Nanobody substitutions against a HIT domain-containing protein

Target, a HIT domain-containing protein: MFEHLNSILPVNRLYETSLLLAFYHPKPVYPIHILIVPKKAIRDLARLADQPDLYRSELMEDVLRCVREMVFRMNLEKLGYRLIVNGGSYQEVGELHFHLVSGEHSPK

Starting nanobody, numbered sequentially along the chain: QVQLVESGGGLVQAGGSLRLSCAASGFTVSWVFMGWYRQAPGKQRELVAAISSDGSTDYGDSVKGRFTISRGNAKNTVYLQMNSLSVEDTAVYYCARLFGDFPLNIGPGVAIYWGQGTQVTVSS

Folding the sequences together gives this model.
């Protein structure tokens, strides 16, 4: 019932700006699985286009800087990595977020 | 900037009631999953109540039936009504912004932002 919420307090903040927070996925399906979550609650990727141009550009710049920093810290150039944003029926959480992942996907 | 500010804590006699408030800024509370946690001295912080973006609620077993989480969207505030309080409810109560959709438990359920907390002390 409350298992997932009780076990995750507080998150290890891997990277943080005024616009976003990055932390490890609490139920990872990759050996490295990082969530990058905008601080402003945005429904999905398509709704990001409805945001003011300056906000949109600064957020995406922060996402790229976050990815670069994580790639450096975790040697992801050598390991390989993907940056994933799910939309539509693939989006399981009703807030826009990005997955930075490395390694083989391990279903449930 | 995201900010959560709890208020309404204090000293109350057993059997009494308190209403906690959590004023949020930097995001809209009705768009996200929100929760109340508490931490008694020497214990781990535990989830008390959660409310999802669609208004669905869930509660910890020890408070079910006594506590009610709600929100006031016009004031961008989340509330915790606490009734039938006992000394075991003594703790610091924290408002939290959660990431994940509840109650279907789809996606990760994590607390990503916390308030400073408000002390609730129940005397026998």
């Amino acid at each position: 019932m409350f298992e997932h919420l009780n076990s995750i307090l507080p998150v290890n903040r891997l990277y943080e700006t005024s616009l976003l927070l990055a932390f490890y996925h609490p139920k990872p399906v990759y050996p490295i699985h990082i969530l990058i979550v905008p601080k402003k609650a945005i429904r999905d990727l398509a709704r990001l286009a409805d945001q003011p141009d300056l906000y949109r550009s600064e957020l995406m710049e922060d996402v790229l800087r976050c990815v670069r920093e994580m790639v450096f810290r975790m040697n992801l150039e050598k390991l390989g990595y993907r940056l994933i944003v799910n939309g539509g029926s693939y989006q399981e959480v009703g807030e826009l977020h990005f997955h930075l992942v490395s390694g083989e996907h391990s279903p449930k | 900037q995201v900010q959560l500010v709890e208020s309404g804590g204090g000293l109350v006699q057993a059997g009494g009631s308190l209403r906690l408030s959590c004023a949020a800024s930097g995001f809209t509370v009705s768009w996200v999953f929100m929760g109340w946690y508490r931490q008694a001295p020497g214990k781990q912080r535990e989830l008390v109540a959660a409310i999802s973006s669609d208004g669905s609620t869930d509660y910890g077993d020890s408070v079910k039936g006594r506590f009610t989480i709600s929100r006031g969207n016009a004031k961008n505030t989340v509330y915790l009504q606490m009734n039938s309080l006992s000394v075991e409810d003594t703790a610091v109560y924290y408002c939290a912004r959660l990431f994940g959709d509840f109650p279907l438990n789809i996606g990760p359920g994590v607390a990503i932002y916390w308030g400073q907390g408000t002390q609730v002390t129940v005397s026998s």

Every gain or loss in binding described here, like every structure, is a computational estimate rather than a measurement.

1. What tryptophan in place of the binder's Tyr113 produces is weaker predicted binding. The tyrosine, in CDR3, rests against target Lys39, whereas the mutant cannot be placed reliably on the target. The larger ring may fit poorly there, but no dependable contacts show this. The starting design remains the baseline.

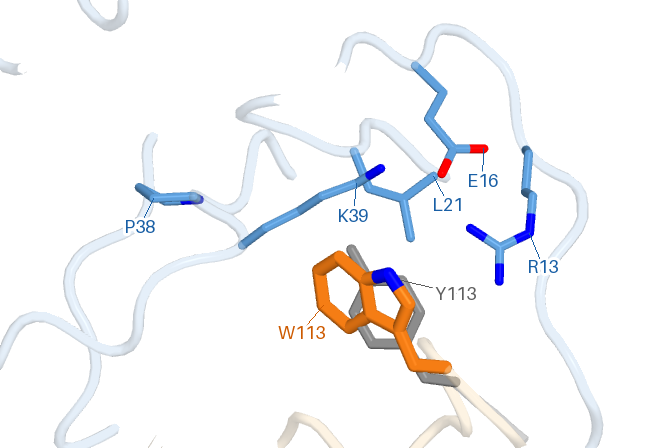
Tryptophan in place of Tyr113, with the old side chain gray, the new one orange, and target residues including Arg13 and Lys39 blue. Throughout, dashed lines are the polar contacts of just the one model drawn; the discussion ignores those that don't recur across predictions.

2. Binding is evaluated for methionine in place of Phe99 with glycine in place of Val110, a CDR3 pair predicted to hurt it greatly. Phe99 lies against target Leu35, Val37, Val93, Glu95 and His97, and Val110 against target Val11, Phe23 and Pro26. The mutant's position is uncertain. Lost nonpolar packing is a plausible cause, though the substitutions cannot be judged separately.

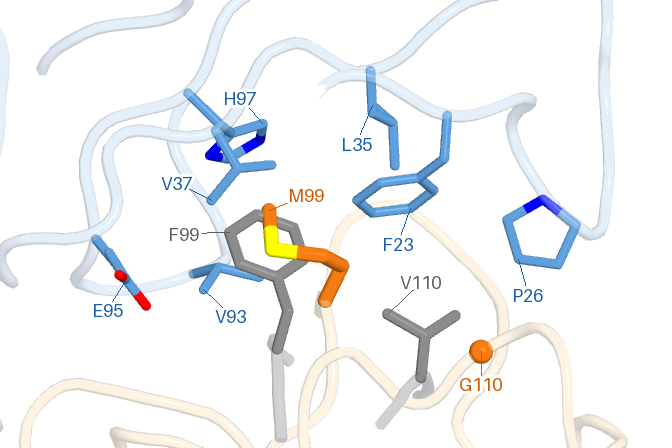
Methionine in place of Phe99 and glycine in place of Val110, with target Phe23, Pro26, Leu35, Val37 and His97.

3. Introduced into CDR3 together, phenylalanine in place of Gly107 and phenylalanine in place of Tyr113 are a predicted improvement for binding. Gly107 only grazes target Val93, while Phe107 packs against both Val93 and His25. Phe113 keeps the contact with target Lys39, and binder Pro108 gains target Lys27. The added ring, the removed hydroxyl or both may help. This mutant becomes the baseline.

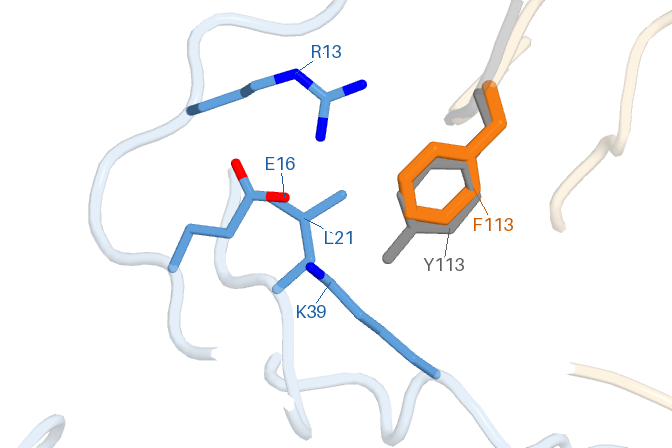
Phenylalanine in place of Tyr113, with target Arg13, Glu16, Leu21 and Lys39.

4. With tyrosine in place of Trp31 and threonine in place of Phe99, the modelled interaction suffers badly. In the baseline, Trp31 of CDR1 leans on target Arg43, and Phe99 covers a largely nonpolar patch that now includes target Phe23. No trustworthy complex emerges for the mutant. Small, polar threonine probably cannot cover that patch, although the CDR1 change may also contribute.

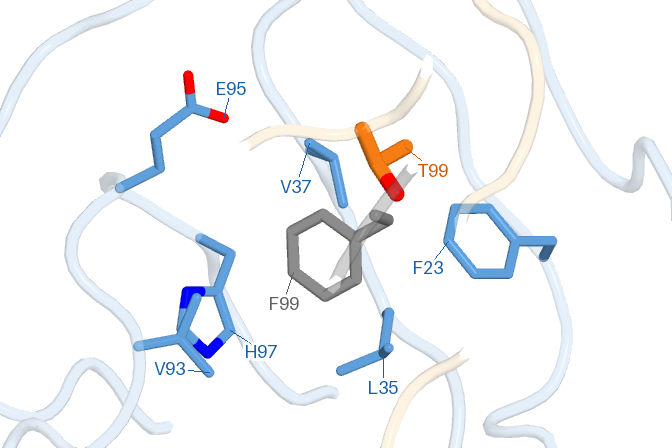
Threonine in place of Phe99, with target Phe23, Leu35, Val37, Val93, Glu95 and His97.

5. What glutamate in place of Asn105 and tyrosine in place of Ile112 produce is much weaker predicted binding. In CDR3, Ile112 contacts target Val11, Leu21 and Phe23 and makes a backbone hydrogen bond to Arg13. Of these, Tyr112 keeps only Leu21, adding target Val37 and a hydrogen bond to Glu95. Glu105 turns a faint contact with target Lys27 into a backbone hydrogen bond, while binder Val2 loses target Lys39. The new bonds apparently do not repay the losses.

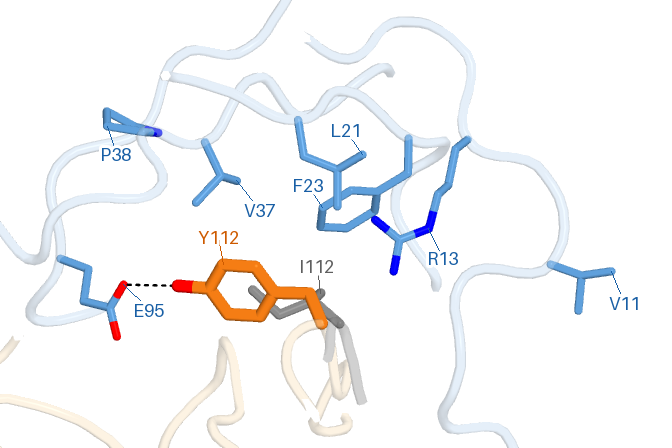
Tyrosine in place of Ile112, with target Val11, Arg13, Leu21, Phe23, Val37 and Glu95.

6. Binding is evaluated for methionine in place of Phe102 with asparagine in place of Ile112, which together hurt it in the model. The nanobody adopts a different orientation. CDR3 residue 102 leaves target Phe2 for His25 and Pro26, and Asn112 holds no lasting contact. A polar amide probably suits isoleucine's nonpolar site poorly, but the paired change and the rearrangement obscure the cause.

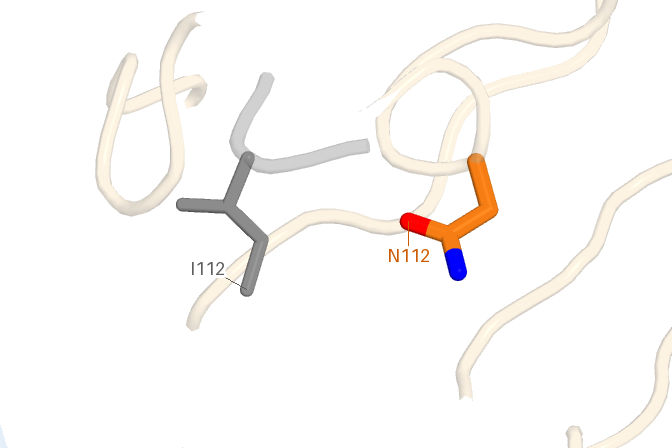
Asparagine in place of Ile112, with the old binder laid onto the new pose and no target residue near enough to draw.

7. Introduced alone, phenylalanine in place of Asp101 is a predicted setback for binding. The CDR3 aspartate only brushes target Gly94. The ring reaches target Glu92 and Val93, but binder Phe107 loses its own contact with Val93. In this setting the two rings may compete for one surface. The baseline is still mutant 3.

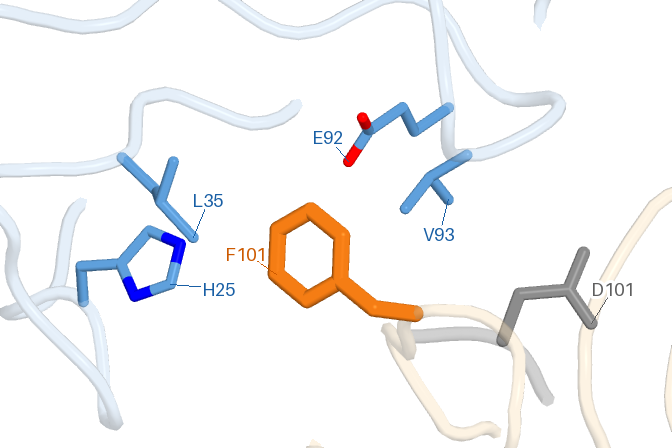
Phenylalanine in place of Asp101, with target His25, Leu35, Glu92 and Val93 and the old binder laid onto the new pose.

8. With glutamate in place of Phe27 and methionine in place of Arg97, the computed interaction suffers severely. Phe27, in CDR1, is at the fringe of target Lys39 and Ala41. Arg97, in CDR3, forms a salt bridge with target Glu95 and hydrogen bonds to the backbone of Pro38 and Lys39. Methionine can supply neither kind of bond, making it the likelier cause, but it is not tested alone and the mutant has no dependable placement.

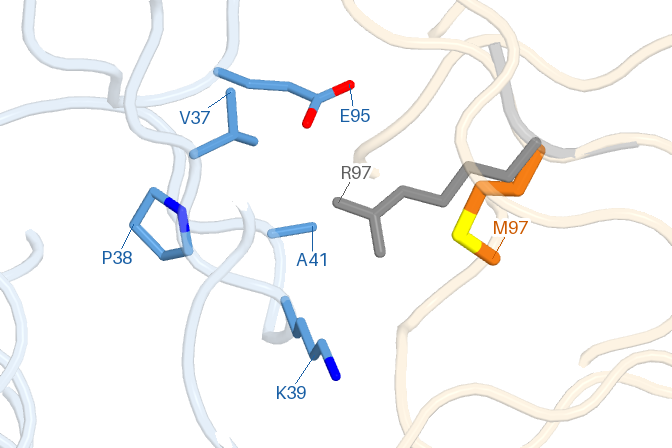
Methionine in place of Arg97, laid onto the earlier design's pose, with target Pro38, Lys39 and Glu95.

9. What leucine in place of Pro108 and tyrosine in place of Phe113 produce is far weaker modelled binding. Pro108 touches target Pro26 and Lys27, whereas leucine keeps only Pro26. The restored tyrosine no longer rests steadily on target Lys39. Both CDR3 positions lose contact, so either could contribute.

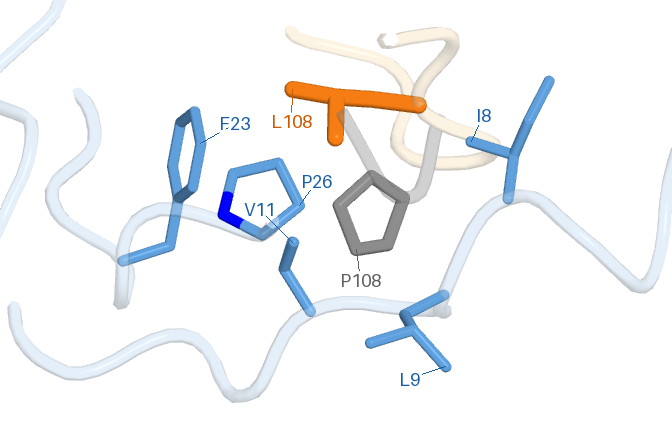
Leucine in place of Pro108, with target Ile8, Leu9, Val11, Phe23 and Pro26 and the old binder laid onto the new pose.

10. Binding is evaluated for valine in place of Gly109, which is predicted to help. The CDR3 glycine has no persistent contact, while valine reaches target Leu5. A small branched hydrocarbon against a leucine probably buries extra nonpolar surface at little cost. Val109 joins Phe107 and Phe113 in the new baseline.

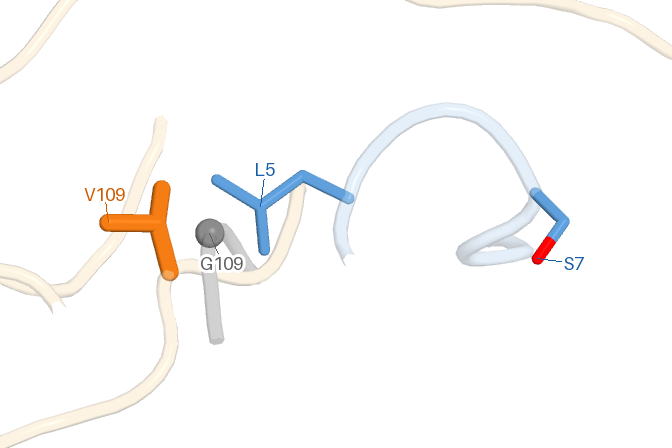
Valine in place of Gly109, with target Leu5 and Ser7.

11. Introduced into this baseline, isoleucine in place of Phe99 is a large predicted setback. The ring spans target Phe23, Leu35, Val37, Val93, Glu95 and His97, and the mutant finds no convincing fit on the target. Since isoleucine is also nonpolar, this single substitution suggests that the site needs the size or flat shape of phenylalanine as well as its hydrophobicity.

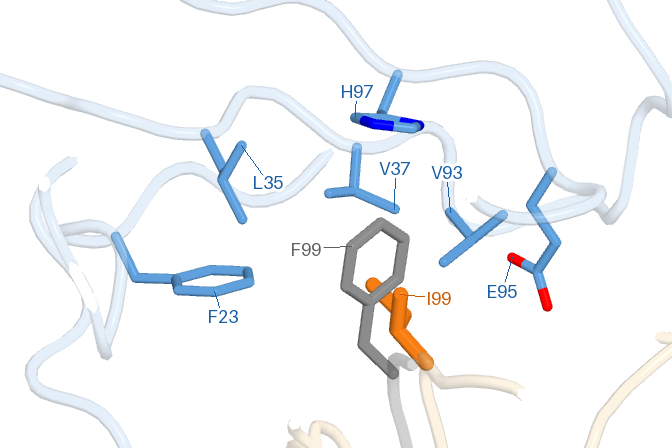
Isoleucine in place of Phe99, with target Phe23, Leu35, Val37, Val93, Glu95 and His97.

12. With tyrosine in place of Phe27 and methionine in place of Phe99, the predicted interaction suffers. Tyr27 settles against target Lys40, previously a marginal contact. Met99 retains target Val37, Val93 and His97 but loses Phe23, Leu35 and Glu95. As the nanobody shifts, its Trp31 gains target Ala41, Ile42 and Glu95, while its Val32, Leu47 and Leu104 give up contacts. Flexible methionine seems to replace the ring only in part, though its effect is not isolated.

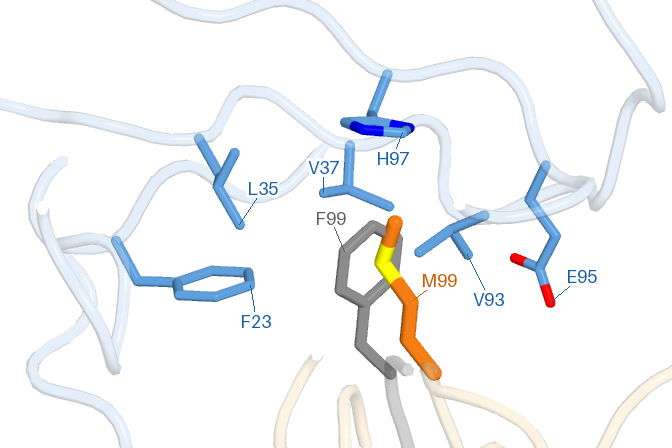
Methionine in place of Phe99, with target Phe23, Leu35, Val37, Val93, Glu95 and His97.

13. What phenylalanine in place of Ile112 produces is much weaker computed binding. The backbone hydrogen bond to target Arg13 and the packing on Leu21 survive, but the side chain trades target Val11 and Phe23 for Val37. Binder Phe99 also loses target Phe23, and binder Leu47 loses target Leu5. New contacts with target Ile8 and Ala41 do not compensate. The ring may be too bulky to sit here without disturbing nearby packing.

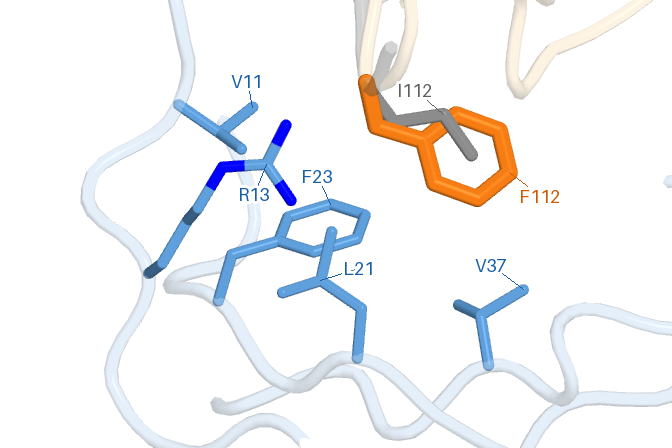
Phenylalanine in place of Ile112, with target Val11, Arg13, Leu21, Phe23 and Val37.

14. Binding is evaluated for leucine in place of Asp58 with tyrosine in place of Ala111, a pair expected to hurt it badly. Leu58, in CDR2, keeps target Phe2 and adds Leu5. Tyr111, in CDR3, lies on target Leu9 and Pro10, where alanine only skims Pro10 and Val11. However, binder Phe99 loses target Phe23 and Leu35, and binder Val110 loses target Pro26. The added contacts seem to come at the expense of more valuable ones.

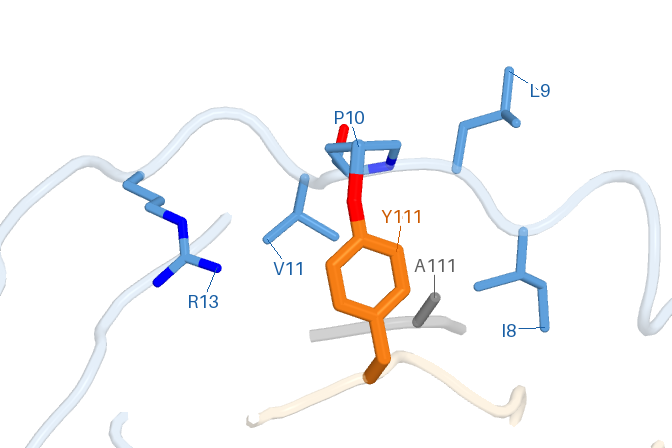
Tyrosine in place of Ala111, with target Ile8, Leu9, Pro10, Val11 and Arg13.

15. Introduced alone, histidine in place of Arg97 is a major setback for predicted binding. The salt bridge with target Glu95 gives way to a hydrogen bond, and the bond to the backbone of target Lys39 disappears. Binder Phe99 loses target Phe23 and binder Ile112 its bond to target Arg13, although framework Tyr37 gains target Ile8. Shorter and mostly uncharged, histidine probably cannot link the acid and the backbone as arginine does.

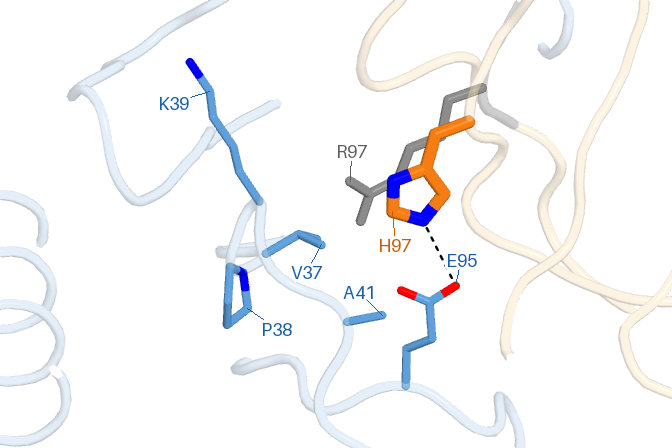
Histidine in place of Arg97, with target Val37, Pro38, Lys39, Ala41 and Glu95.

16. With phenylalanine in place of Asp101 and leucine in place of Pro108, the modelled interaction benefits. Residue 101 goes from grazing target Gly94 to covering His25, Pro26 and Val93, while residue 108 keeps target Lys27 and releases Pro26. The nanobody shifts: its Ala111 gains a backbone hydrogen bond to target Arg13, its Ile112 reaches target Val37 and its Val2 target Lys40, while its Val32 and Leu47 lose contacts. These substitutions appear separately in the poorer mutants 7 and 9, so they may depend on each other or on Val109, which those mutants lack. Both enter the baseline.

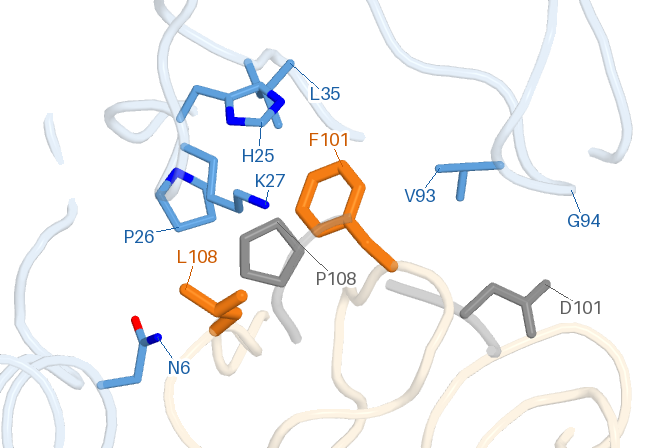
Leucine in place of Pro108 and phenylalanine in place of Asp101, with target His25, Pro26, Lys27, Val93 and Gly94.

17. What glycine in place of Phe107 and phenylalanine in place of Ile112 produce is far weaker predicted binding. In this baseline Phe107 rests on target Glu3 and makes a backbone hydrogen bond to Asn6, and glycine keeps neither. Phe112 retains target Leu21 and Val37 but loses Phe23, Lys39 and the bond to Arg13. The nanobody moves, and its Val2 and Trp31 lose contacts. The result agrees with mutant 13, although the glycine may add to the loss.

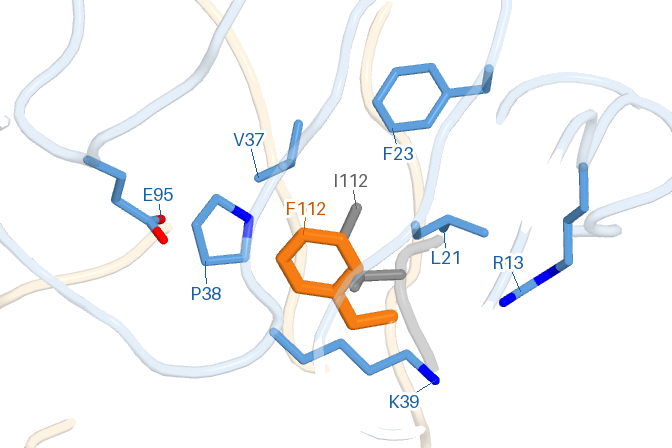
Phenylalanine in place of Ile112, with target Arg13, Leu21, Phe23, Val37 and Lys39.

18. Binding is evaluated for tyrosine in place of Gly26 with valine in place of Arg97, which together are computed to hurt it severely. Gly26, in CDR1, scarcely meets target Lys40, whereas Arg97 bonds to target Glu95 and the backbone of Pro38. The mutant cannot be positioned with confidence. Valine lacks arginine's reach and charge, a likely explanation given mutant 15, but the tyrosine's share is unknown.

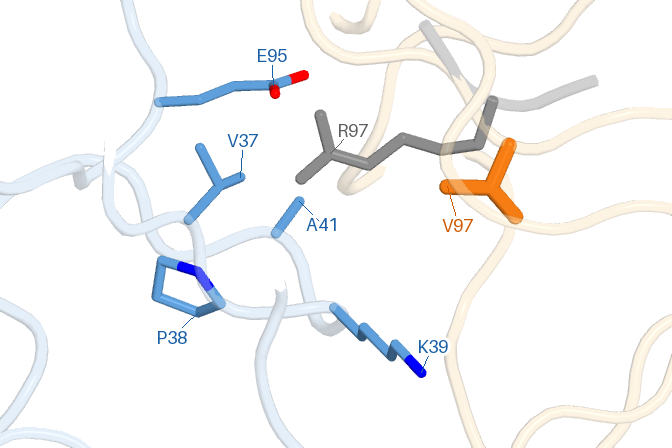
Valine in place of Arg97, with target Val37, Pro38, Lys39, Ala41 and Glu95.

19. Introduced alone, tyrosine in place of Phe113 is a large setback for predicted binding. Steady contact with target Lys39 disappears. Binder Phe99 also loses target Phe23 and Leu35, and binder Phe101 loses target Val93, while binder Leu108 gains target Pro26. Only a hydroxyl is added, so it appears to be poorly accommodated and to unsettle packing elsewhere in CDR3. The baseline keeps Phe113.

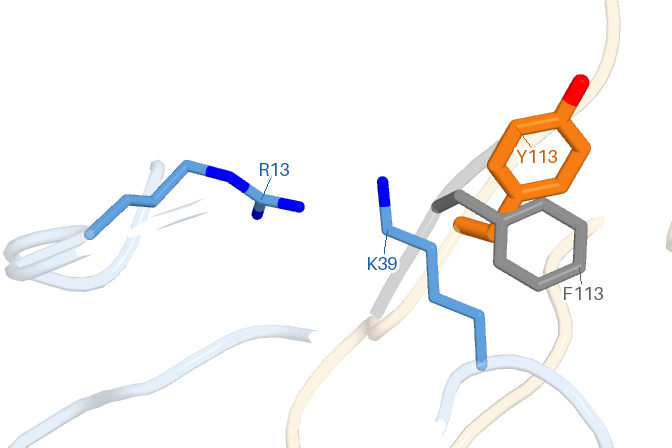
Tyrosine in place of Phe113, with target Arg13 and Lys39.

The best design in the series is mutant 16, which differs from the start by Phe101, Phe107, Leu108, Val109 and Phe113. Its interface is modelled with confidence, and its predicted binding is far better than that of the starting nanobody.

Final nanobody: QVQLVESGGGLVQAGGSLRLSCAASGFTVSWVFMGWYRQAPGKQRELVAAISSDGSTDYGDSVKGRFTISRGNAKNTVYLQMNSLSVEDTAVYYCARLFGFFPLNIFLVVAIFWGQGTQVTVSS

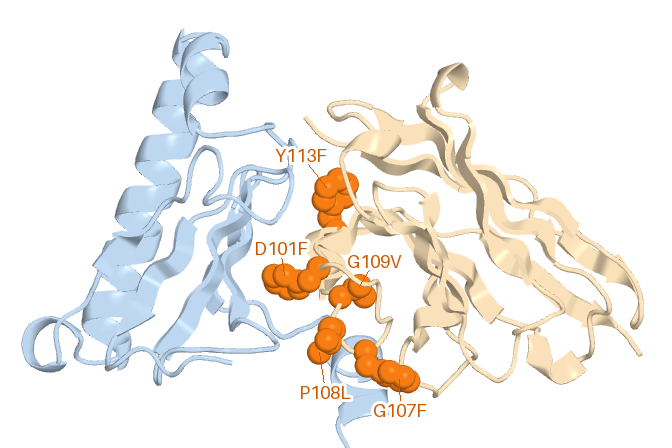
The whole final complex, with the target pale blue, the binder pale orange and the side chains that differ from the start as orange spheres.

Against this target, the predictions favor an interface carried mainly by CDR3. Binder position 97 calls for arginine, pairing with target Glu95 and the backbone around Pro38. Position 99 calls for phenylalanine across target Phe23, Leu35, Val37, Val93 and His97. Position 112 does best with isoleucine, against target Leu21 and Phe23 with a backbone bond to Arg13, and position 113 with phenylalanine against target Lys39. Valine is preferred to glycine at binder position 109, although its contact with target Leu5 does not persist in the final complex. Nonpolar side chains at 101, 107 and 108 are supported only in combination with other substitutions.

The predictions disfavor shorter, uncharged residues at 97, nonaromatic ones at 99, rings or a polar amide at 112, and a hydroxyl or larger ring at 113. They also disfavor gaining contacts elsewhere at the cost of the one between binder Phe99 and target Phe23, a loss that repeatedly accompanies weaker predicted binding.